# Mutating a minibinder against a bacterial HIT domain-containing protein

The target is a bacterial HIT domain-containing protein: MFERYTPDIDAYVKRVRSGPCFVCGIVSRDSAFPDHHIVYEDEGAIAFLAMNPTQHGYTLVAPKEHREQVADDFTVEEYLGLQRVVHRVAEAVRAEAQAERVYILSLGSNQGNAHVHWHVVPLPPDTPYEEQQFAAVMLETAGALKIPDEEKAALAARIGQRIERS

The starting minibinder is: MKEVKVDLLFKQVYDERELLYLKINVIDDEGKEKENQTLVTVPKAENVKAEVEFLGDGSAVINVNGKKLKVRIEDDQLYWVEV

Here is the predicted structure of the unmutated complex.
Amino acid sequence: MFERYTPDIDAYVKRVRSGPCFVCGIVSRDSAFPDHHIVYEDEGAIAFLAMNPTQHGYTLVAPKEHREQVADDFTVEEYLGLQRVVHRVAEAVRAEAQAERVYILSLGSNQGNAHVHWHVVPLPPDTPYEEQQFAAVMLETAGALKIPDEEKAALAARIGQRIERS
Amino acid sequence: MKEVKVDLLFKQVYDERELLYLKINVIDDEGKEKENQTLVTVPKAENVKAEVEFLGDGSAVINVNGKKLKVRIEDDQLYWVEV
């Protein structure tokens, strides 16, 4: 069982609002954004483990191009293409994290992260009913997991390999 | 660590259980305050009671109505885990 902590959200928001987009940074392999665990990448989309995960296997799926409106900045075809990636990632995340279910959501830029992304959040089995849904997803209610890097790398590799087989 | 304070910010009552929203404040050996918030699910009870046991390794165990959380500080960051 991993320990939890509360990340410094005010410092994070300040960096995101005054600095470069973290998704674009990961896509370009910018040295300012090291230590990311990518599980899937194609010409239009990328998926990687969240930096402040509230559940082990918490994954983000994003378009590589910087788009800010989850519907209005995409054609139907672009949106559906991204949803195929979300579906593939979610199936692999559920299986490799051994989750009871997966939550899928896109929230937008409230805290300065304007680059569109979908959260794919695996819910562990036997999570108390009262702690499910948003209580399990949000940093403010669950806190972030302190996960050793080798555990992150191992799960990311299993997820990626399952996606390749799918 | 020198002090651990547990405050109940909010509770939501269900038939047999309560969801407690807790604020945990820890003062480290240098007198710096660290704060975390977390949720725990406990059996329904008339009163919320928190007990703190300091361990010899610089960590502590908080017992809130039977739910035990171990807390520690590393690199100026407060960590917790259910035990």

Every structure and binding outcome here is a computed prediction, not an experimental measurement.

## Step 1: Y79E and V81Y

With Y79E and V81Y, the design is predicted to bind far worse than the start. Binder Tyr79 originally lies against target Glu3, Tyr5 and Lys146, and binder Val81 against target Met1 and Glu3. The mutant cannot be placed reliably. A glutamate near Glu3 may be repelled, but either mutation could be responsible.

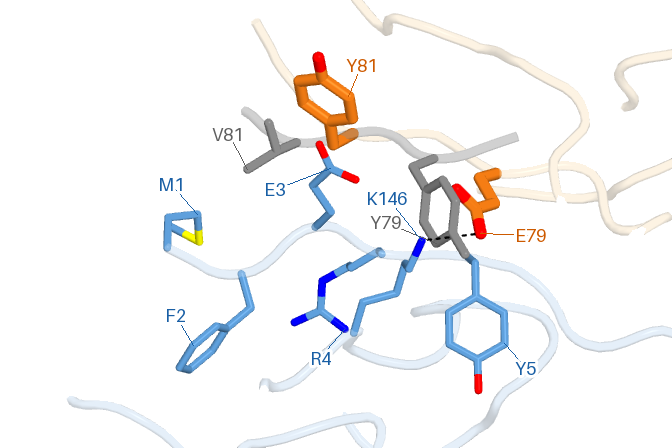
Y79E and V81Y near target Met1, Glu3, Tyr5 and Lys146, with old side chains gray, new ones orange and target residues blue. Throughout, dashed lines are the polar contacts of just the one model drawn; the text goes by what most predictions agree on, which may be fewer bonds.

## Step 2: L19F, L39M, R72T and V81T

Predicted binding is much worse with L19F, L39M, R72T and V81T. In the starting binder, Leu19 rests on target Glu130, Leu39 on target Thr141, and Arg72 forms a salt bridge with target Glu3. No convincing complex emerges, so reshaped side chains and lost charge remain inseparable suspects.

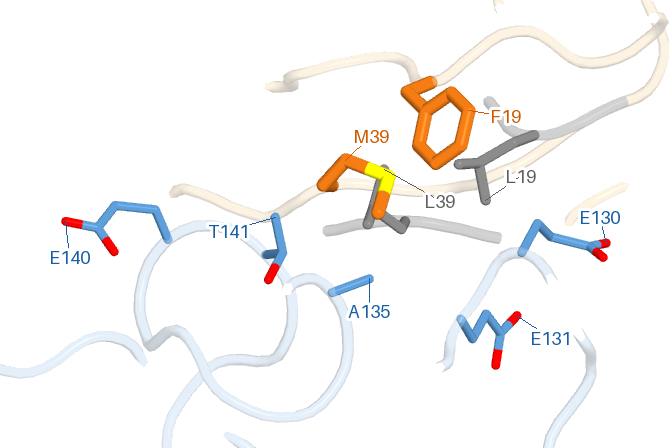
L39M and L19F beside target Glu130, Glu131 and Thr141.

## Step 3: R17H and R72N

The R17H and R72N mutant is predicted to bind far worse. Its placement is uncertain, but it loses the binder arginines that pair with target Glu130 and Glu3. Removing positive charge opposite both glutamates plausibly explains the drop.

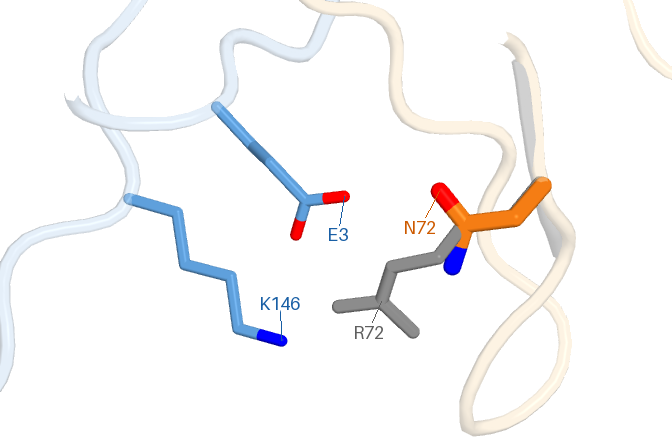
R72N with target Glu3 and Lys146.

## Step 4: T38H and Y79R

T38H and Y79R make predicted binding worse. Binder Thr38 grazes target Thr141, whereas histidine finds no lasting partner. Binder Arg79 gains a salt bridge to target Glu3, but leaves target Tyr5 and puts positive charge near target Lys146. Binder Tyr21 also loses its hydrogen bond to the target's Glu140 backbone. The aromatic ring seems to suit this mixed-charge patch better.

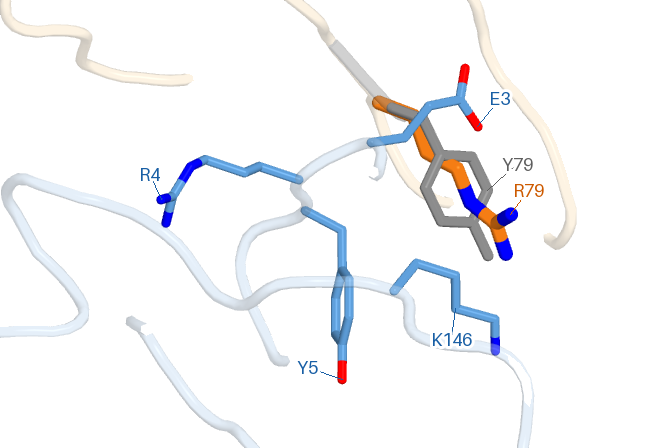
Y79R among target Glu3, Arg4, Tyr5 and Lys146.

## Step 5: L19I and E74K

Carrying L19I and E74K, the binder is predicted to bind worse. Its Ile19 still meets target Glu130, while its Lys74 loses the glutamate's faint contact with target Lys146, perhaps through repulsion. Binder Leu39 picks up target Glu131, and binder Tyr21 again loses its hydrogen bond.

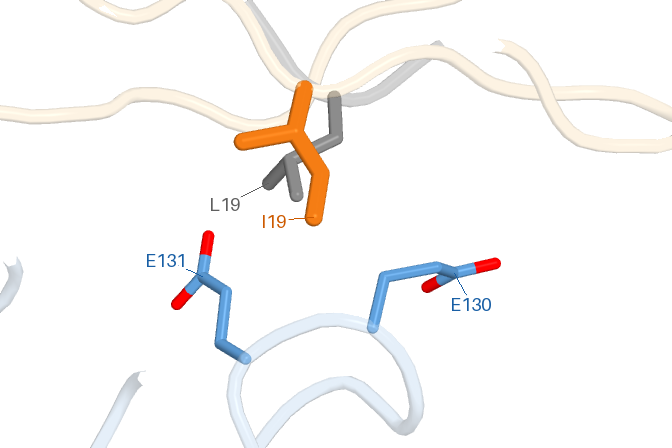
L19I next to target Glu130 and Glu131.

## Step 6: Q77G and L78F

Q77G with L78F is predicted to bind far worse. Binder Gln77 originally sits against target Tyr5, and binder Leu78 skims target Arg4 and Tyr5. Glycine removes a side chain and may loosen the strand, though there is no dependable pose to confirm this.

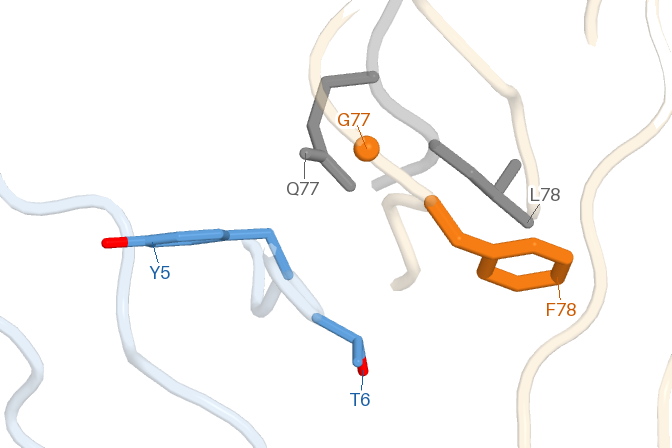
Q77G and L78F near target Tyr5 and Thr6.

## Step 7: W80Q and V81F

After W80Q and V81F, predicted binding is worse. Binder Gln80 keeps the backbone hydrogen bond and packing with target Arg4, but lacks tryptophan's reach to target Tyr5 and Gly143. Binder Phe81 adds contact with target Phe2, and the binder's Gln37 backbone bonds to target Thr6. These gains apparently cannot replace the broad indole ring.

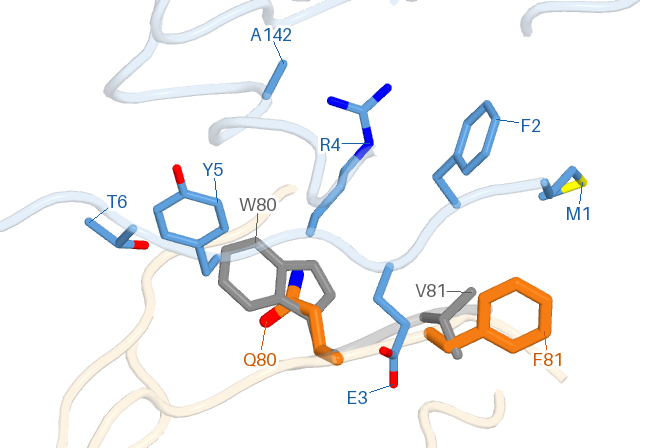
W80Q and V81F along target Met1 through Thr6.

## Step 8: R72D and W80D

Together, R72D and W80D give far worse predicted binding. The binder's Arg72 becomes an acid where it faced target Glu3, and its Trp80 ring disappears. Repulsion and lost packing are likely causes, though the mutant's position is unresolved.

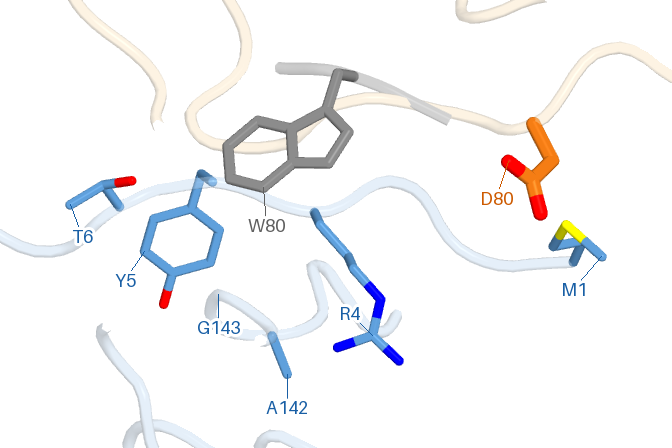
W80D overlaid on the earlier pose, near target Arg4, Tyr5 and Gly143.

## Step 9: L39V and E82D

With L39V and E82D, the design is predicted to bind better and becomes the current lead. Binder Val39 keeps leucine's contact with target Thr141 and adds a backbone-to-backbone hydrogen bond to it. A shorter, strand-favoring side chain may let the main chains approach. Binder Asp82, like the glutamate, only brushes target Met1, although its contribution is not isolated.

Elsewhere, binder Tyr14 gains target Tyr129, while binder Tyr21 and Asn36 lose hydrogen bonds to target Glu140 and Thr6, respectively.

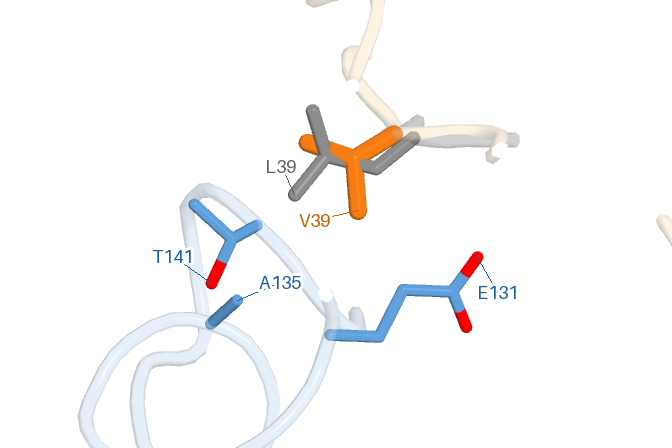
L39V beside target Glu131, Ala135 and Thr141.

## Step 10: Q37K and V81K

Adding Q37K and V81K yields better predicted binding, and both are carried forward. Binder Lys37, like the glutamine, skims target Thr6, Glu140 and Thr141. Binder Lys81 leaves target Met1 but stays against target Glu3. Positive charge near these glutamates may help, though no new salt bridge appears.

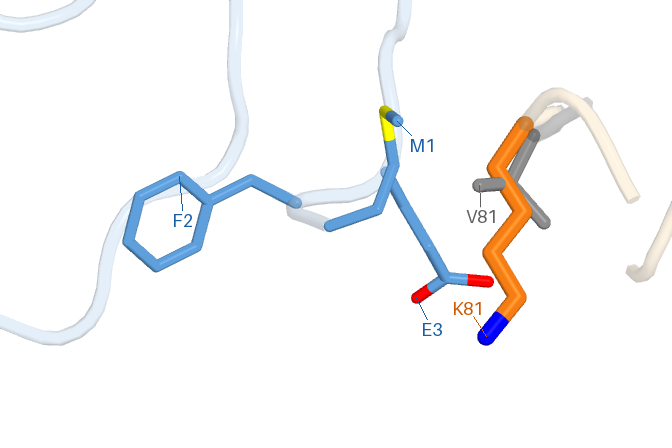
V81K with target Met1, Phe2 and Glu3.

## Step 11: E18Q and V40I

The E18Q and V40I mutant is predicted to bind worse than the current lead. Binder position 18 still has no stable partner, and binder position 40 still grazes target Glu131. Binder Tyr14 and Tyr21 slip off target Tyr129 and Thr141, while new hydrogen bonds form elsewhere. The mutated residues' own contacts do not explain the loss.

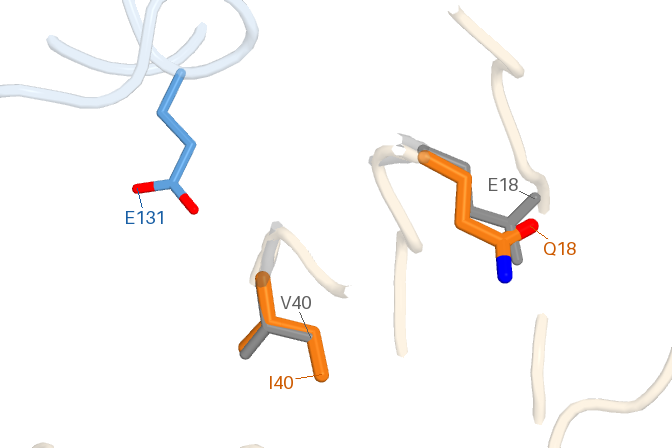
V40I and E18Q with target Glu131.

## Step 12: L19E and Y79R

L19E plus Y79R is predicted to bind much worse. No trustworthy pose results. An acid replaces the binder leucine lying against target Glu130 and Glu131, which probably invites repulsion, and Y79R again removes the ring that meets target Tyr5.

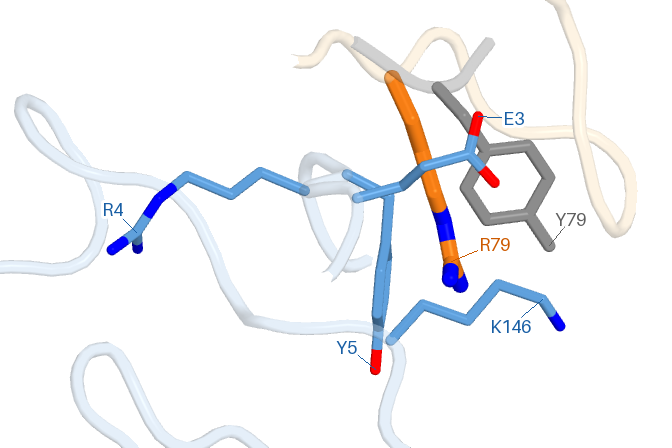
Y79R overlaid on the earlier pose, near target Glu3, Tyr5 and Lys146.

## Step 13: V39Y and V40N

Predicted binding becomes far worse with V39Y and V40N. Binder Tyr39 still touches target Thr141, but loses the backbone hydrogen bond and the contact with target Glu131. Binder Asn40 makes no lasting contact. Target Glu131 gives up its bond to the binder's Thr41 backbone and now pairs with binder Lys67, close to binder Asp82. The binder seems to have shifted, possibly to accommodate the bulky ring.

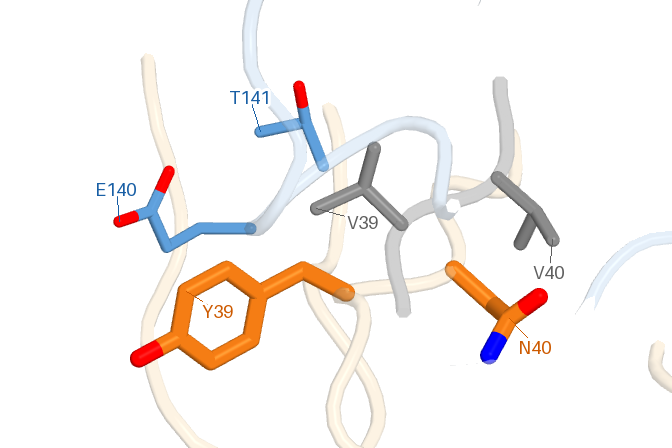
V39Y and V40N near target Glu140 and Thr141, with the old binder overlaid on the new pose.

## Step 14: Y14R and R17M

With Y14R and R17M, the design is predicted to bind worse. Both binder positions still touch target Glu130, but Arg14 loses tyrosine's contact with target Tyr129, and neutral Met17 cannot form the salt bridge. Either loss could matter.

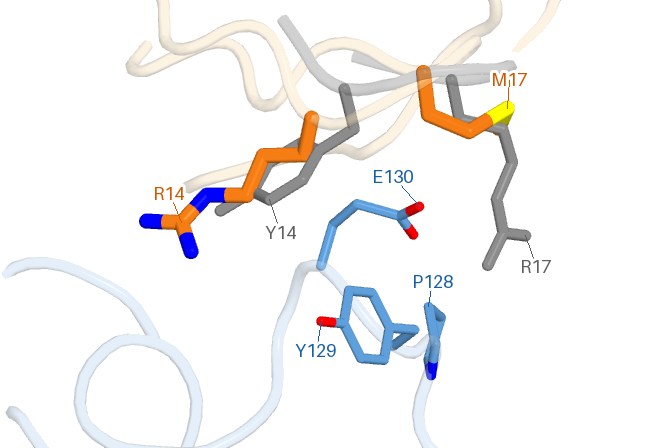
Y14R and R17M beside target Pro128, Tyr129 and Glu130.

## Step 15: L78F and K81I

L78F and K81I leave predicted binding far worse. Binder Phe78 remains marginal to the interface, and binder Ile81 regains target Met1 while keeping target Glu3. Binder Thr38 gains a bond to the target's Thr141 backbone, and binder Arg72 nears the like charge of target Lys146. These changes hardly explain so large a drop, though losing lysine's charge may contribute.

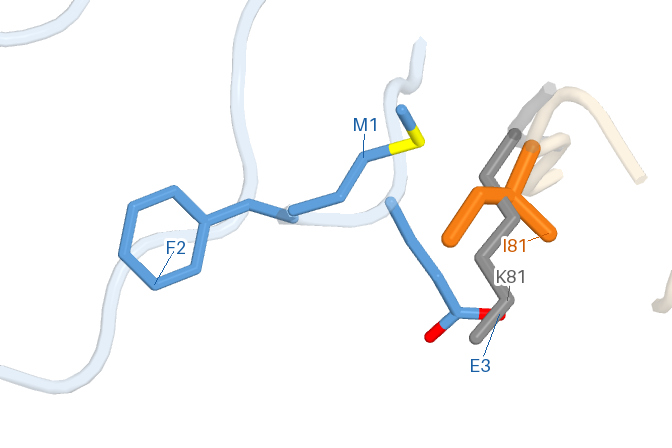
K81I near target Met1, Phe2 and Glu3.

## Step 16: Q12K, R17K, N36T and Q77V

The combination of Q12K, R17K, N36T and Q77V is predicted to bind better and becomes the current lead. Binder position 12 stays without a stable partner, and binder Lys17 rests on target Glu130 without arginine's salt bridge. Binder Thr36 hydrogen-bonds to target Thr6, and binder Val77 keeps the contact with target Tyr5.

The Thr38 bond and Arg72 approach of step 15 recur in this binder, so they cannot by themselves explain the gain. Threonine and valine may steady their strands, but no single mutation can be credited.

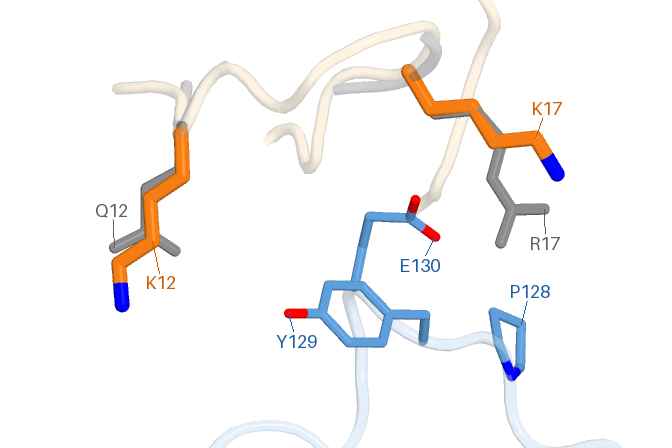
R17K and Q12K with target Pro128, Tyr129 and Glu130.

## Step 17: T36I and E74N

T36I with E74N is predicted to bind far worse. The mutant has no reliable placement. Isoleucine lacks the hydroxyl with which binder Thr36 can bond to target Thr6, and binder Asn74 removes a negative charge near target Lys146. Either may be costly.

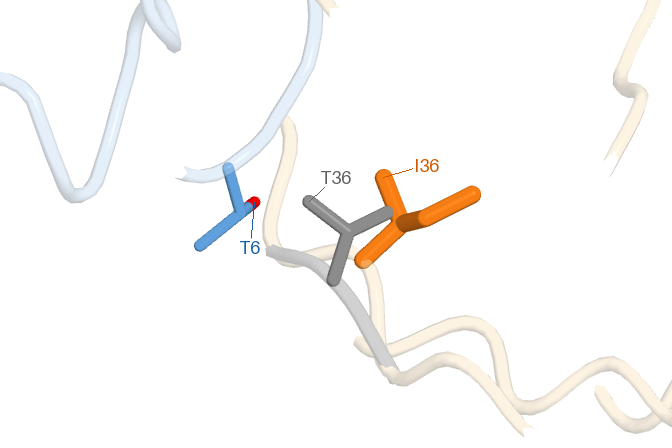
T36I overlaid on the earlier pose, beside target Thr6.

## Step 18: K17H, L19T, T41V and W80V

Much worse binding is predicted for K17H, L19T, T41V and W80V. In the current lead, Lys17 and Leu19 cover target Glu130, Thr41 bonds to target Glu131 through both side chain and backbone, and Trp80 spans target Arg4, Tyr5 and Gly143. The lost hydroxyl and ring are plausible causes, but the complex is too uncertain to tell.

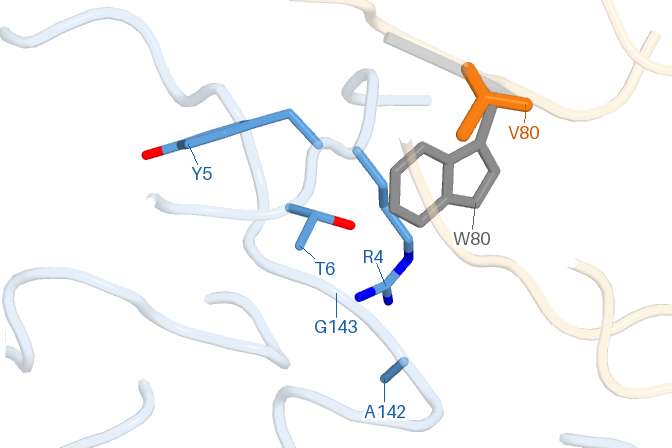
W80V near target Arg4, Tyr5 and Gly143.

## What this target wants from a binder

The best design comes from step 16. It carries Q12K, R17K, N36T, Q37K, L39V, Q77V, V81K and E82D, and is predicted to bind far better than the start, with a confidently modelled interface.

Its sequence is: MKEVKVDLLFKKVYDEKELLYLKINVIDDEGKEKETKTVVTVPKAENVKAEVEFLGDGSAVINVNGKKLKVRIEDDVLYWKDV

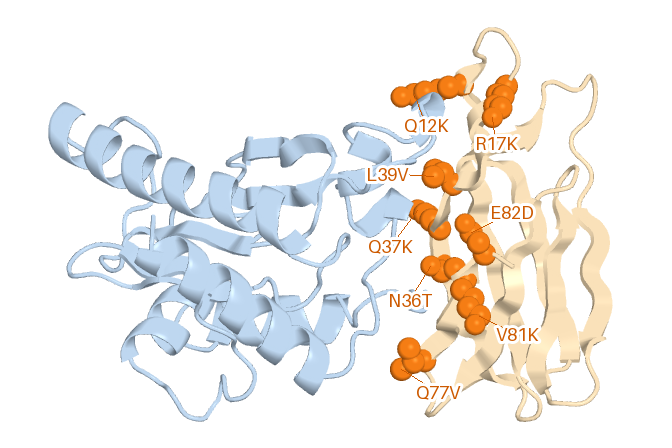
The final complex, with the target pale blue, the binder pale orange and mutated side chains as orange spheres.

Along the target's N-terminal loop, the predictions favor aromatic Tyr79 and Trp80 on the binder, positive Arg72 and Lys81 facing target Glu3, Val77 against target Tyr5, and a hydrogen-bonding residue at 36 for target Thr6. Against target Tyr129 to Glu131, they favor binder Tyr14, a positive side chain at 17, Leu19 and the hydroxyl of Thr41. At target Thr141, they favor a compact binder Val39 that pairs backbone to backbone.

They disfavor acids at binder positions 19, 72, 79 and 80, loss of the aromatic rings, and bulky residues at 39 or 78. Because every step combines mutations, each single-position preference remains an inference.